# Side-chain swaps in a nanobody modelled against a YezG family protein

The starting design was a 112-residue nanobody (VHH) modelled against a YezG family immunity protein from Gimesia. All structures and binding effects described here were computed, and none was measured.

Target sequence, possibly one domain of the protein: MIEGIEQFYQEVADSIQDAIPEEWVTARMEGVFYRDSILYLGEYTRKADGVARSFTTNEQGRSAFKGIRELFGNAEQSLWGRAIFELNAEGKFDMKLDYDDCDEDGYAIYDEERESKEIEERHRRLTR

Starting nanobody: EVQLVESGGGLVQAGGSLRLSCVASGIKAFFEEMAWYRQPPGNERDWVATIFFDRPFPADSVKGRFTVSRDNAKNTLYLQMNSLEPEDTATYYCWDDFPTIWGQGTLVTVSS

Structure prediction before any mutation:
């Protein structure tokens, strides 16, 4: 267990709950750490009908998500460039780390084919 | 308070080109994620292309033919459509993720 990481996990979870404007069942916050920018994507499923919607991440969640990556770098020497924080309405979470397609310093490498496929799947969910 | 207005649709022959515009108005802190969708006659709305900041992500069906771009100074999202085919016939919509809003659409008809 990386010291201090549970506090950041809680802060991400709190930020997601604060950012979603209605009752929901599942939510996720994705972070992609490029060398010159960080992309954050929020998505949740509505409780009323199970339809996916986007939400705008807030500063607390972005800051905490960054903090998690910094703790990995300090502890492990290996950095992931992409991760997804998943949360359910009962407060159970999981964080899925992706070390693929990253440069030597752990930053995500832009790959139009990969990124377009992932973005297409997201938008297919958002238009259901 | 954010509004999206599309323009640039029309009738074009197969193989032709069109450029769609979507002007965003109102108070918005960031235009981080914006997208184009289309709805062919009698069909469901399909995703066409997304832009995050300046990074374009086209759908496989339009890759190499359509280019999404933006001009932040004009708050305008563009879709350059080349090598148009009859199956590209649809009403094209601009979309924004925060708040989730749609434009009213602009019709593109591609004739053979």

Residues are numbered sequentially along each chain, not by an antibody scheme, and every swap was made in the binder.

The nanobody lay across a target helix and the neighboring strands. Its framework residues Y37 and W47, with T50 of CDR2 and W95 of CDR3, covered the helical stretch from target I119 to T127. Binder E33, in CDR1, formed a salt bridge with target R122 and a hydrogen bond with H123. The rest of CDR2 reached the helix and the strands around target Y34 and L39, while CDR3 also met target S54 and T56.

Each round was built on the best design so far, called the current lead, and compared with it.

## Round 1: F98W

F98W enlarged a CDR3 ring that rested against target T56. Predicted binding was essentially unchanged. The tryptophan only grazed target S54, F55 and T56, so its extra surface apparently found little to cover. F98 stayed.

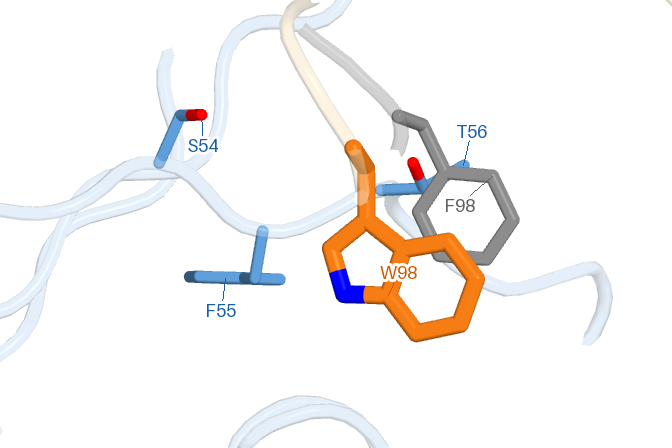
F98W beside target S54, F55 and T56, with the old side chain gray, the new one orange and target residues blue. In every panel, a dashed line is a polar contact in that particular model; only those that persist from model to model count as bonds in the text.

## Round 2: T50I

Binder T50 touched target I119 and hydrogen-bonded to H123, and T50I replaced it with a larger, nonpolar side chain. The swap was computed to be neutral and was not kept.

Isoleucine lay against both target residues without the hydrogen bond. The binder moved, bringing its F53 to target L39, W95 to T127 and T100 to R53. Added packing may have offset the lost polar contact.

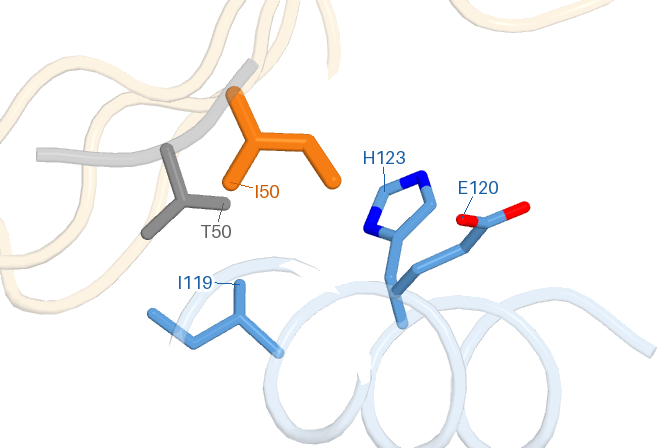
T50I with target I119, E120 and H123.

## Round 3: F57S

The CDR2 residue F57 nestled among target Y110, E115, S116 and I119. F57S, which cut it down to a small polar group, was expected to hurt binding. The variant could not be placed reliably, so its contacts are unknown, but serine would probably leave much of the ring's space empty. F57 was retained.

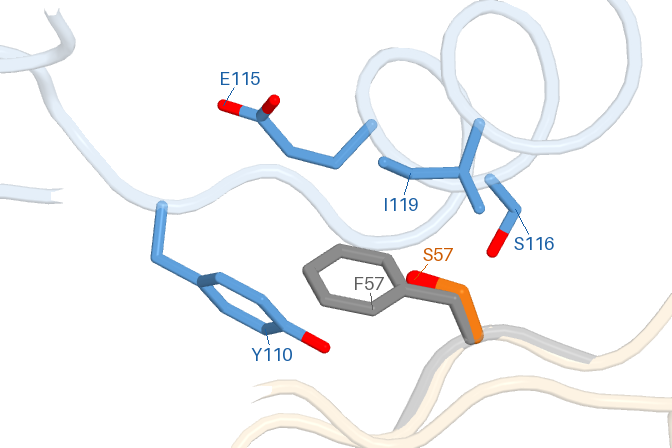
F57S, laid onto the earlier design's pose, with target Y110, E115, S116 and I119.

## Round 4: F30T and R55K

F30T altered a CDR1 residue with no consistent target contact. R55K altered a CDR2 residue that leaned on target Y34 and Y110 and formed a salt bridge with D36. Together they were computed to be favorable, and the pair entered the current lead.

T30 made no consistent contact either, and K55 kept the arginine's partners. Binder P58 now met target E112 and made a backbone hydrogen bond to S116. One close approach of negative charges disappeared, between binder D60 and target E120, while another appeared, between binder D54 and target D36. CDR2 may have settled better, but neither swap can be credited alone.

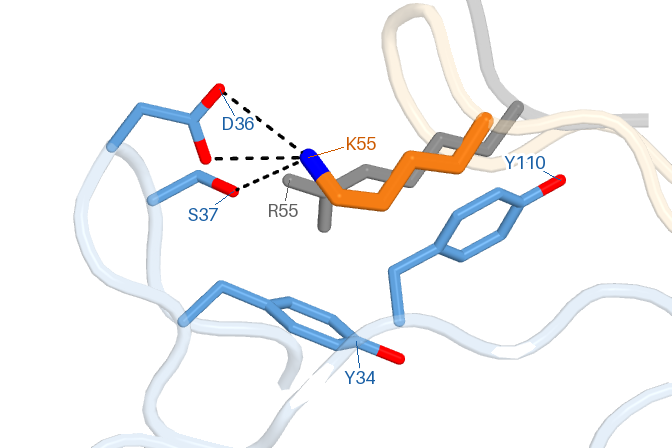
R55K among target Y34, D36, S37 and Y110.

## Round 5: T50V

T50V kept the shape of the threonine beside target I119 but replaced its hydroxyl with a methyl, ruling out a side-chain hydrogen bond to H123. This variant was predicted to bind far worse and was dropped.

No dependable arrangement of the complex emerged. The missing hydroxyl cannot be the whole reason, since isoleucine had been tolerated in round 2. Perhaps valine lost the bond without being large enough to compensate.

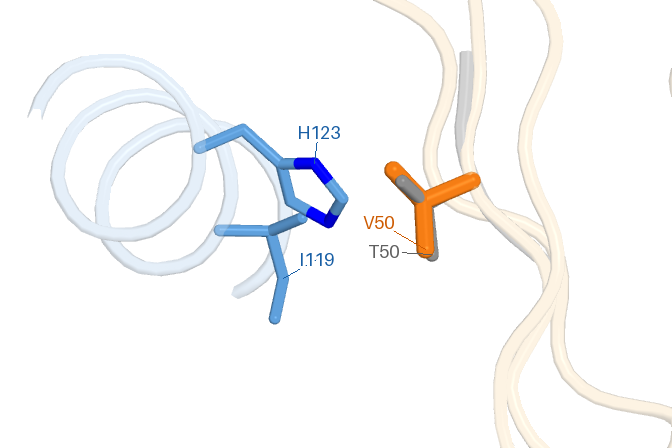
T50V next to target I119 and H123.

## Round 6: F57L

F57L put a branched aliphatic side chain in place of the ring between target Y110 and the helix. The computed effect was unfavorable, so the current lead stood.

Leucine held on to target I119 alone. Binder K55 also lost target Y34 and its salt bridge with D36. Hydrophobicity was evidently not enough, and the ring may help position the neighboring part of CDR2.

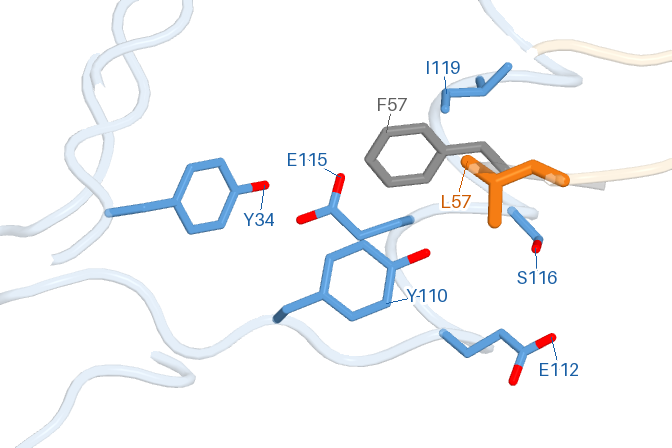
F57L with target Y34, Y110, E112, E115, S116 and I119.

## Round 7: D54R and F57M

D54R reversed the CDR2 charge that sat near target D36, while F57M put a flexible chain where the ring met target Y110, E115, S116 and I119. The combination was expected to hurt binding badly, and neither swap was kept.

The binder had no trustworthy placement. Losing F57 was a plausible cause, given the earlier rounds, but the arginine's share could not be separated.

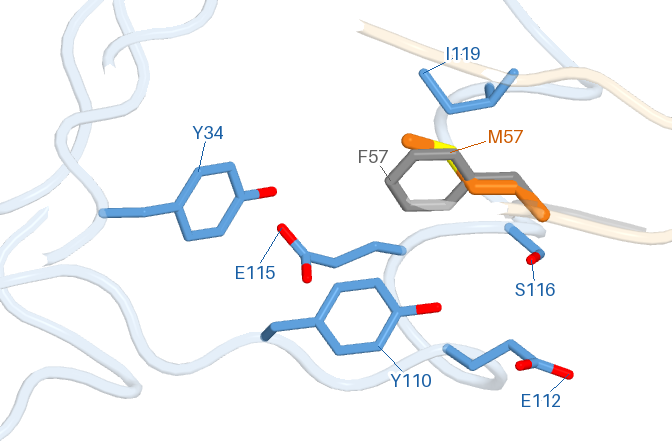
F57M, laid onto the earlier design's pose, with target Y34, Y110, E112, E115, S116 and I119.

## Round 8: D54Q

D54Q neutralized the aspartate near target D36, this time with no other change. Binding was predicted to be worse, and D54 remained.

Glutamine found no lasting partner, and a salt bridge between binder K63 and target E113 vanished. Removing a like charge ought to relieve repulsion, so the local contacts do not explain the result. The aspartate may support the shape of its loop.

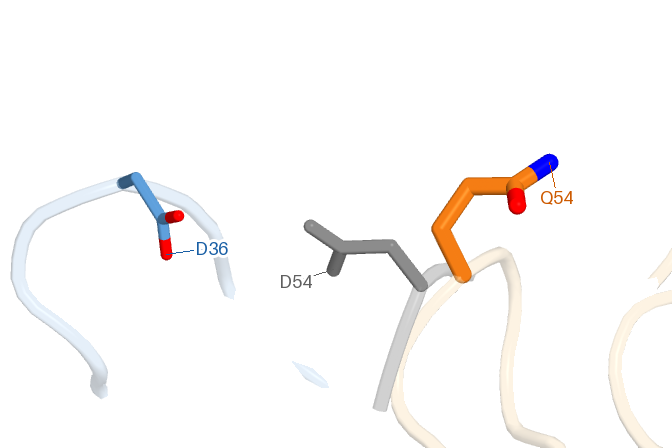
D54Q near target D36.

## Round 9: F57W

F57W offered a bigger aromatic group to the site formed by target Y110, E115, S116 and I119. It was computed to be strongly unfavorable and was discarded. The complex could not be modelled with confidence. With smaller residues also faring poorly, the site seemed to select for shape, and tryptophan may have been too bulky.

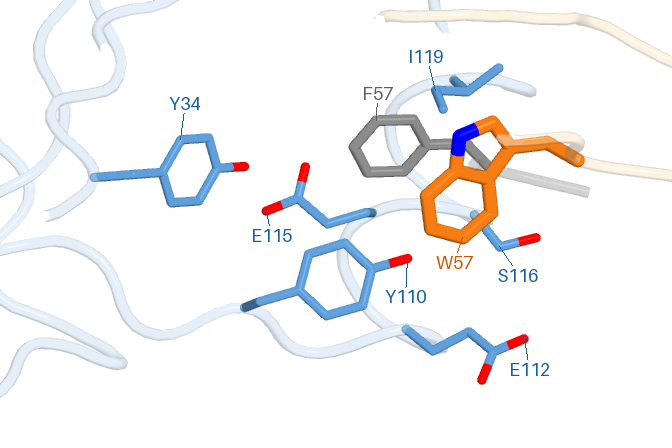
F57W with target Y34, Y110, E112, E115, S116 and I119.

## Round 10: D97Y

Binder D97, in CDR3, hydrogen-bonded to target S54 through the backbone. D97Y gave that position a large ring, and the variant was predicted to bind worse.

Tyrosine kept the bond and lay against target L41, S54, R122 and L126. However, the binder shifted, pulling its W47 off target I119 and its F52 off L41. The ring probably made room for itself at the expense of existing packing, and it was not adopted.

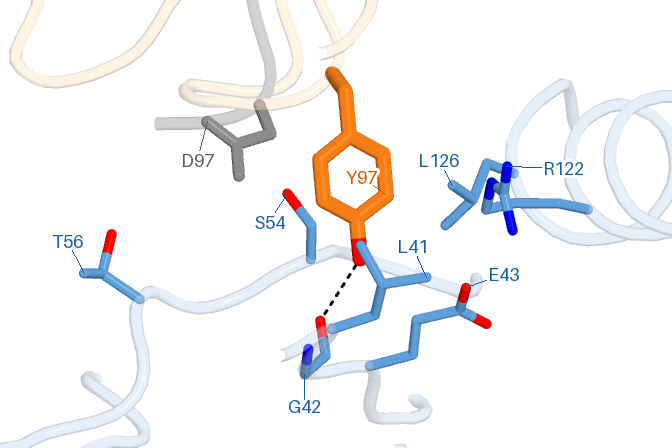
D97Y among target L41, G42, E43, S54, T56, R122 and L126.

## Round 11: K55S

K55S shortened and neutralized the lysine that spanned target Y34, Y110 and D36. The swap was expected to hurt, so K55 stayed.

Serine hydrogen-bonded to target Y110 but gave up the packing and the salt bridge. As the binder moved, its P56 and F57 both lost Y110. Arginine and lysine each offer a long stem for aromatic neighbors and a positive tip for an acid, which likely explains why both fitted here.

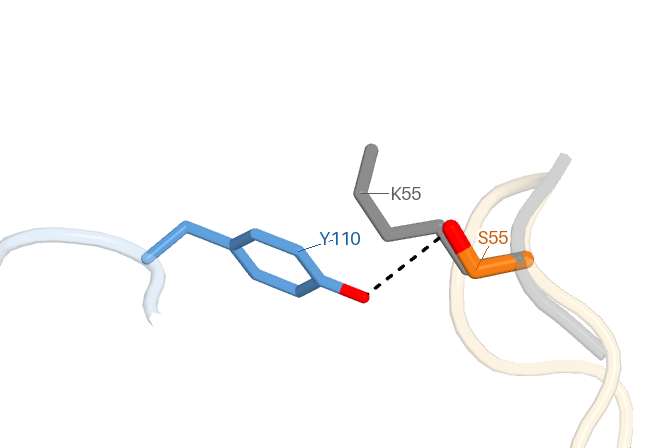
K55S beside target Y110, with the old binder laid onto the new pose.

## Round 12: P58Y

P58Y replaced the CDR2 proline that touched target E112 and made a backbone hydrogen bond to S116. It was computed to be strongly favorable and became part of the current lead.

Tyrosine kept the same partners, but the binder resettled, bringing its F52 against target Y34, S37 and I38. Meanwhile binder E33 lost its bonds to target R122 and H123, and Y37 lost its hydrogen bond to H123. These trades do not readily explain so large a gain. Removing proline's backbone constraint may have mattered as much as adding a ring.

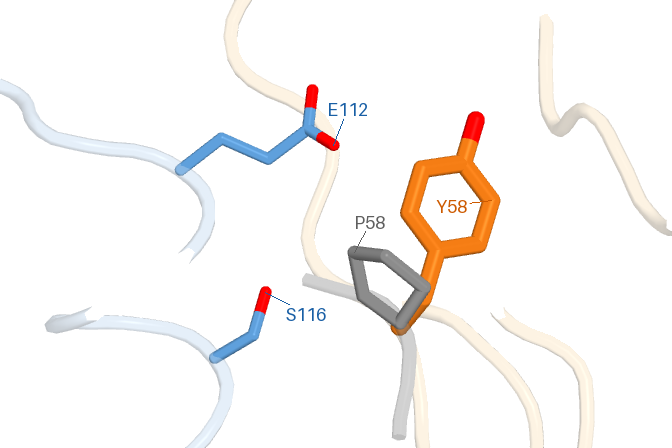
P58Y with target E112 and S116.

## Round 13: F52L and F57Y

F52L trimmed the CDR2 ring lying along target Y34, S37, I38 and L39. F57Y added a hydroxyl to the ring beside target Y110, E115, S116 and I119. The pair was predicted to bind worse and was set aside.

L52 touched target L39 and L41, while Y57 kept its neighbors and hydrogen-bonded to E115. In the altered pose, binder E33 and Y37 recovered their bonds to the helix, but K55 lost its salt bridge and F53 left target S37. Those losses may have outweighed the gains, though neither swap could be blamed individually.

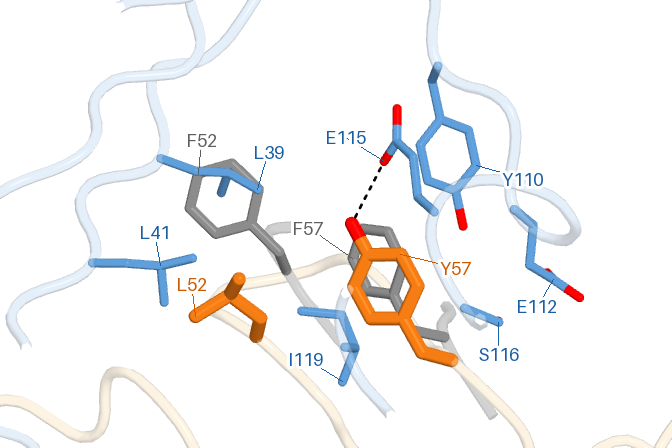
F52L and F57Y with target L39, L41, Y110, E112, E115, S116 and I119.

## Round 14: F53S

F53S removed a CDR2 ring that rested on target S37. The change was computed to be unfavorable, and F53 was kept.

Serine only brushed target S37 and L39. The binder moved, and its F52 came away from target Y34, S37 and I38, although E33 and Y37 again regained their bonds to the helix. The F53 ring probably helped seat CDR2 against the strand.

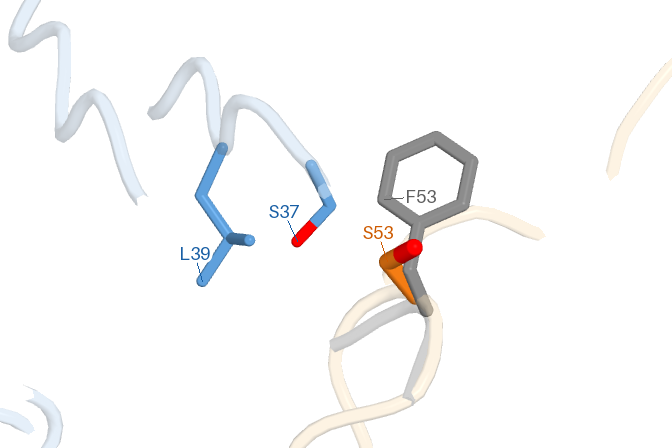
F53S near target S37 and L39, with the old binder laid onto the new pose.

## Round 15: Y58T and D97E

Y58T shrank the residue that touched target E112 and bonded through the backbone to S116. D97E lengthened an aspartate that, in the current lead, hydrogen-bonded to target T56 and formed a salt bridge with R62. Together they were expected to make little difference to binding, and neither was carried forward.

T58 kept the backbone bond but lost target E112, while E97 only skimmed target Y40 and T56. This suggested that a ring at position 58 was not essential, although the two swaps could have masked each other.

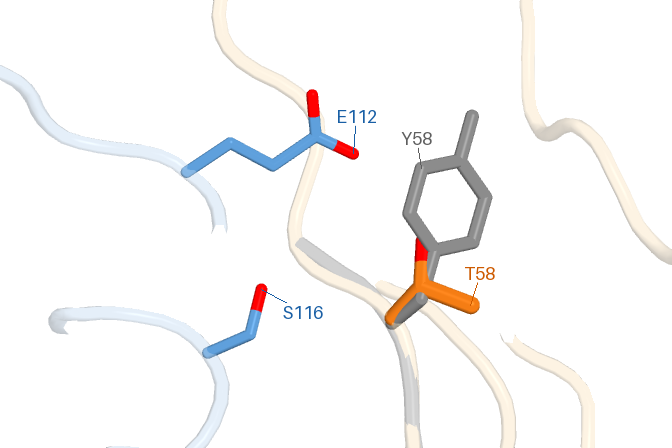
Y58T with target E112 and S116.

## Round 16: F52A

F52A left only a methyl group where the ring had covered target Y34, S37, I38 and L39. The variant was predicted to bind better and became the current lead.

Alanine touched only target L39. The binder repositioned, and CDR1 engaged target T56 through K28 and E32. Binder F53 left target S37, and hydrogen bonds from binder D60 to target E120 and from T100 to T56 were lost. Less bulk may have let CDR1 close in. Leucine had been tried only alongside F57Y, so no simple rule about size followed.

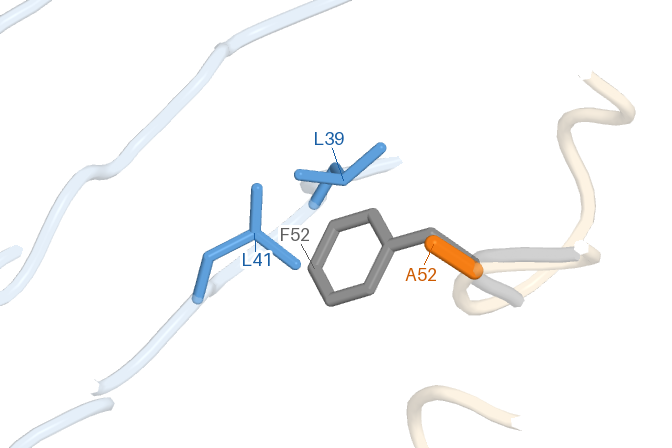
F52A with target L39 and L41, with the old binder laid onto the new pose.

## Round 17: F57R

By now binder F57 touched target L39 as well as Y110, E115, S116 and I119. F57R put a long, positively charged side chain there, and the computed effect was severely unfavorable. The swap was rejected.

Arginine formed a salt bridge with target E115 and a hydrogen bond with Y34, and still lay along the helix. It lost target L39 and Y110, however, and the binder's movement broke the CDR1 contacts with T56. The new polar bonds apparently could not replace the fit of the phenyl ring.

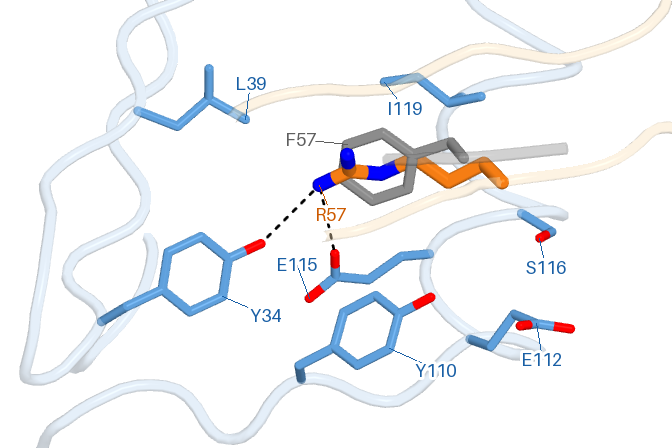
F57R with target Y34, L39, Y110, E112, E115, S116 and I119.

## The final design

The best design came from round 16 and carried F30T, F52A, R55K and P58Y. It was predicted to bind far better than the start, with a confidently modelled interface.

Final nanobody: EVQLVESGGGLVQAGGSLRLSCVASGIKATFEEMAWYRQPPGNERDWVATIAFDKPFYADSVKGRFTVSRDNAKNTLYLQMNSLEPEDTATYYCWDDFPTIWGQGTLVTVSS

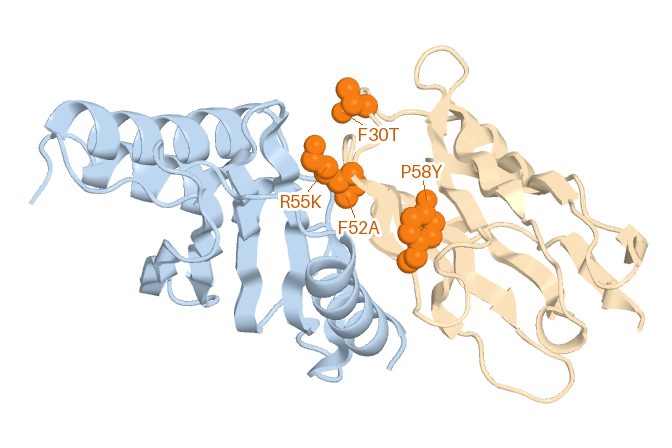
The final complex, with the target pale blue, the binder pale orange and side chains that differ from the start as orange spheres.

## What the predictions favor for this target

The predictions favor a binder anchored through CDR2. Phenylalanine at binder position 57 was the clearest preference, fitting between target L39, Y110 and the helix. Position 55 suited a long, positive side chain that could lie along target Y34 and Y110 and reach D36. Position 53 favored its ring over serine, position 52 did better with alanine than phenylalanine, and position 58 did far better with tyrosine than proline, possibly for backbone reasons.

In the final model, binder E33, Y37, W47, T50 and W95 covered the helix from target I119 to T127, combining aromatic packing with polar bonds to R122 and H123. Binder K28, E32 and D97 gathered around target T56. Of these residues, only T50 and D97 were varied, so the others' importance is inferred from structure.

The predictions argue against replacing F57, shortening K55 to serine, or placing valine at 50 or tyrosine at 97. They also favor keeping D54, which hydrogen-bonded to target S37 in the final model despite sitting near D36. Above all, they favor judging a swap across the whole interface, because a new local contact often came with losses elsewhere.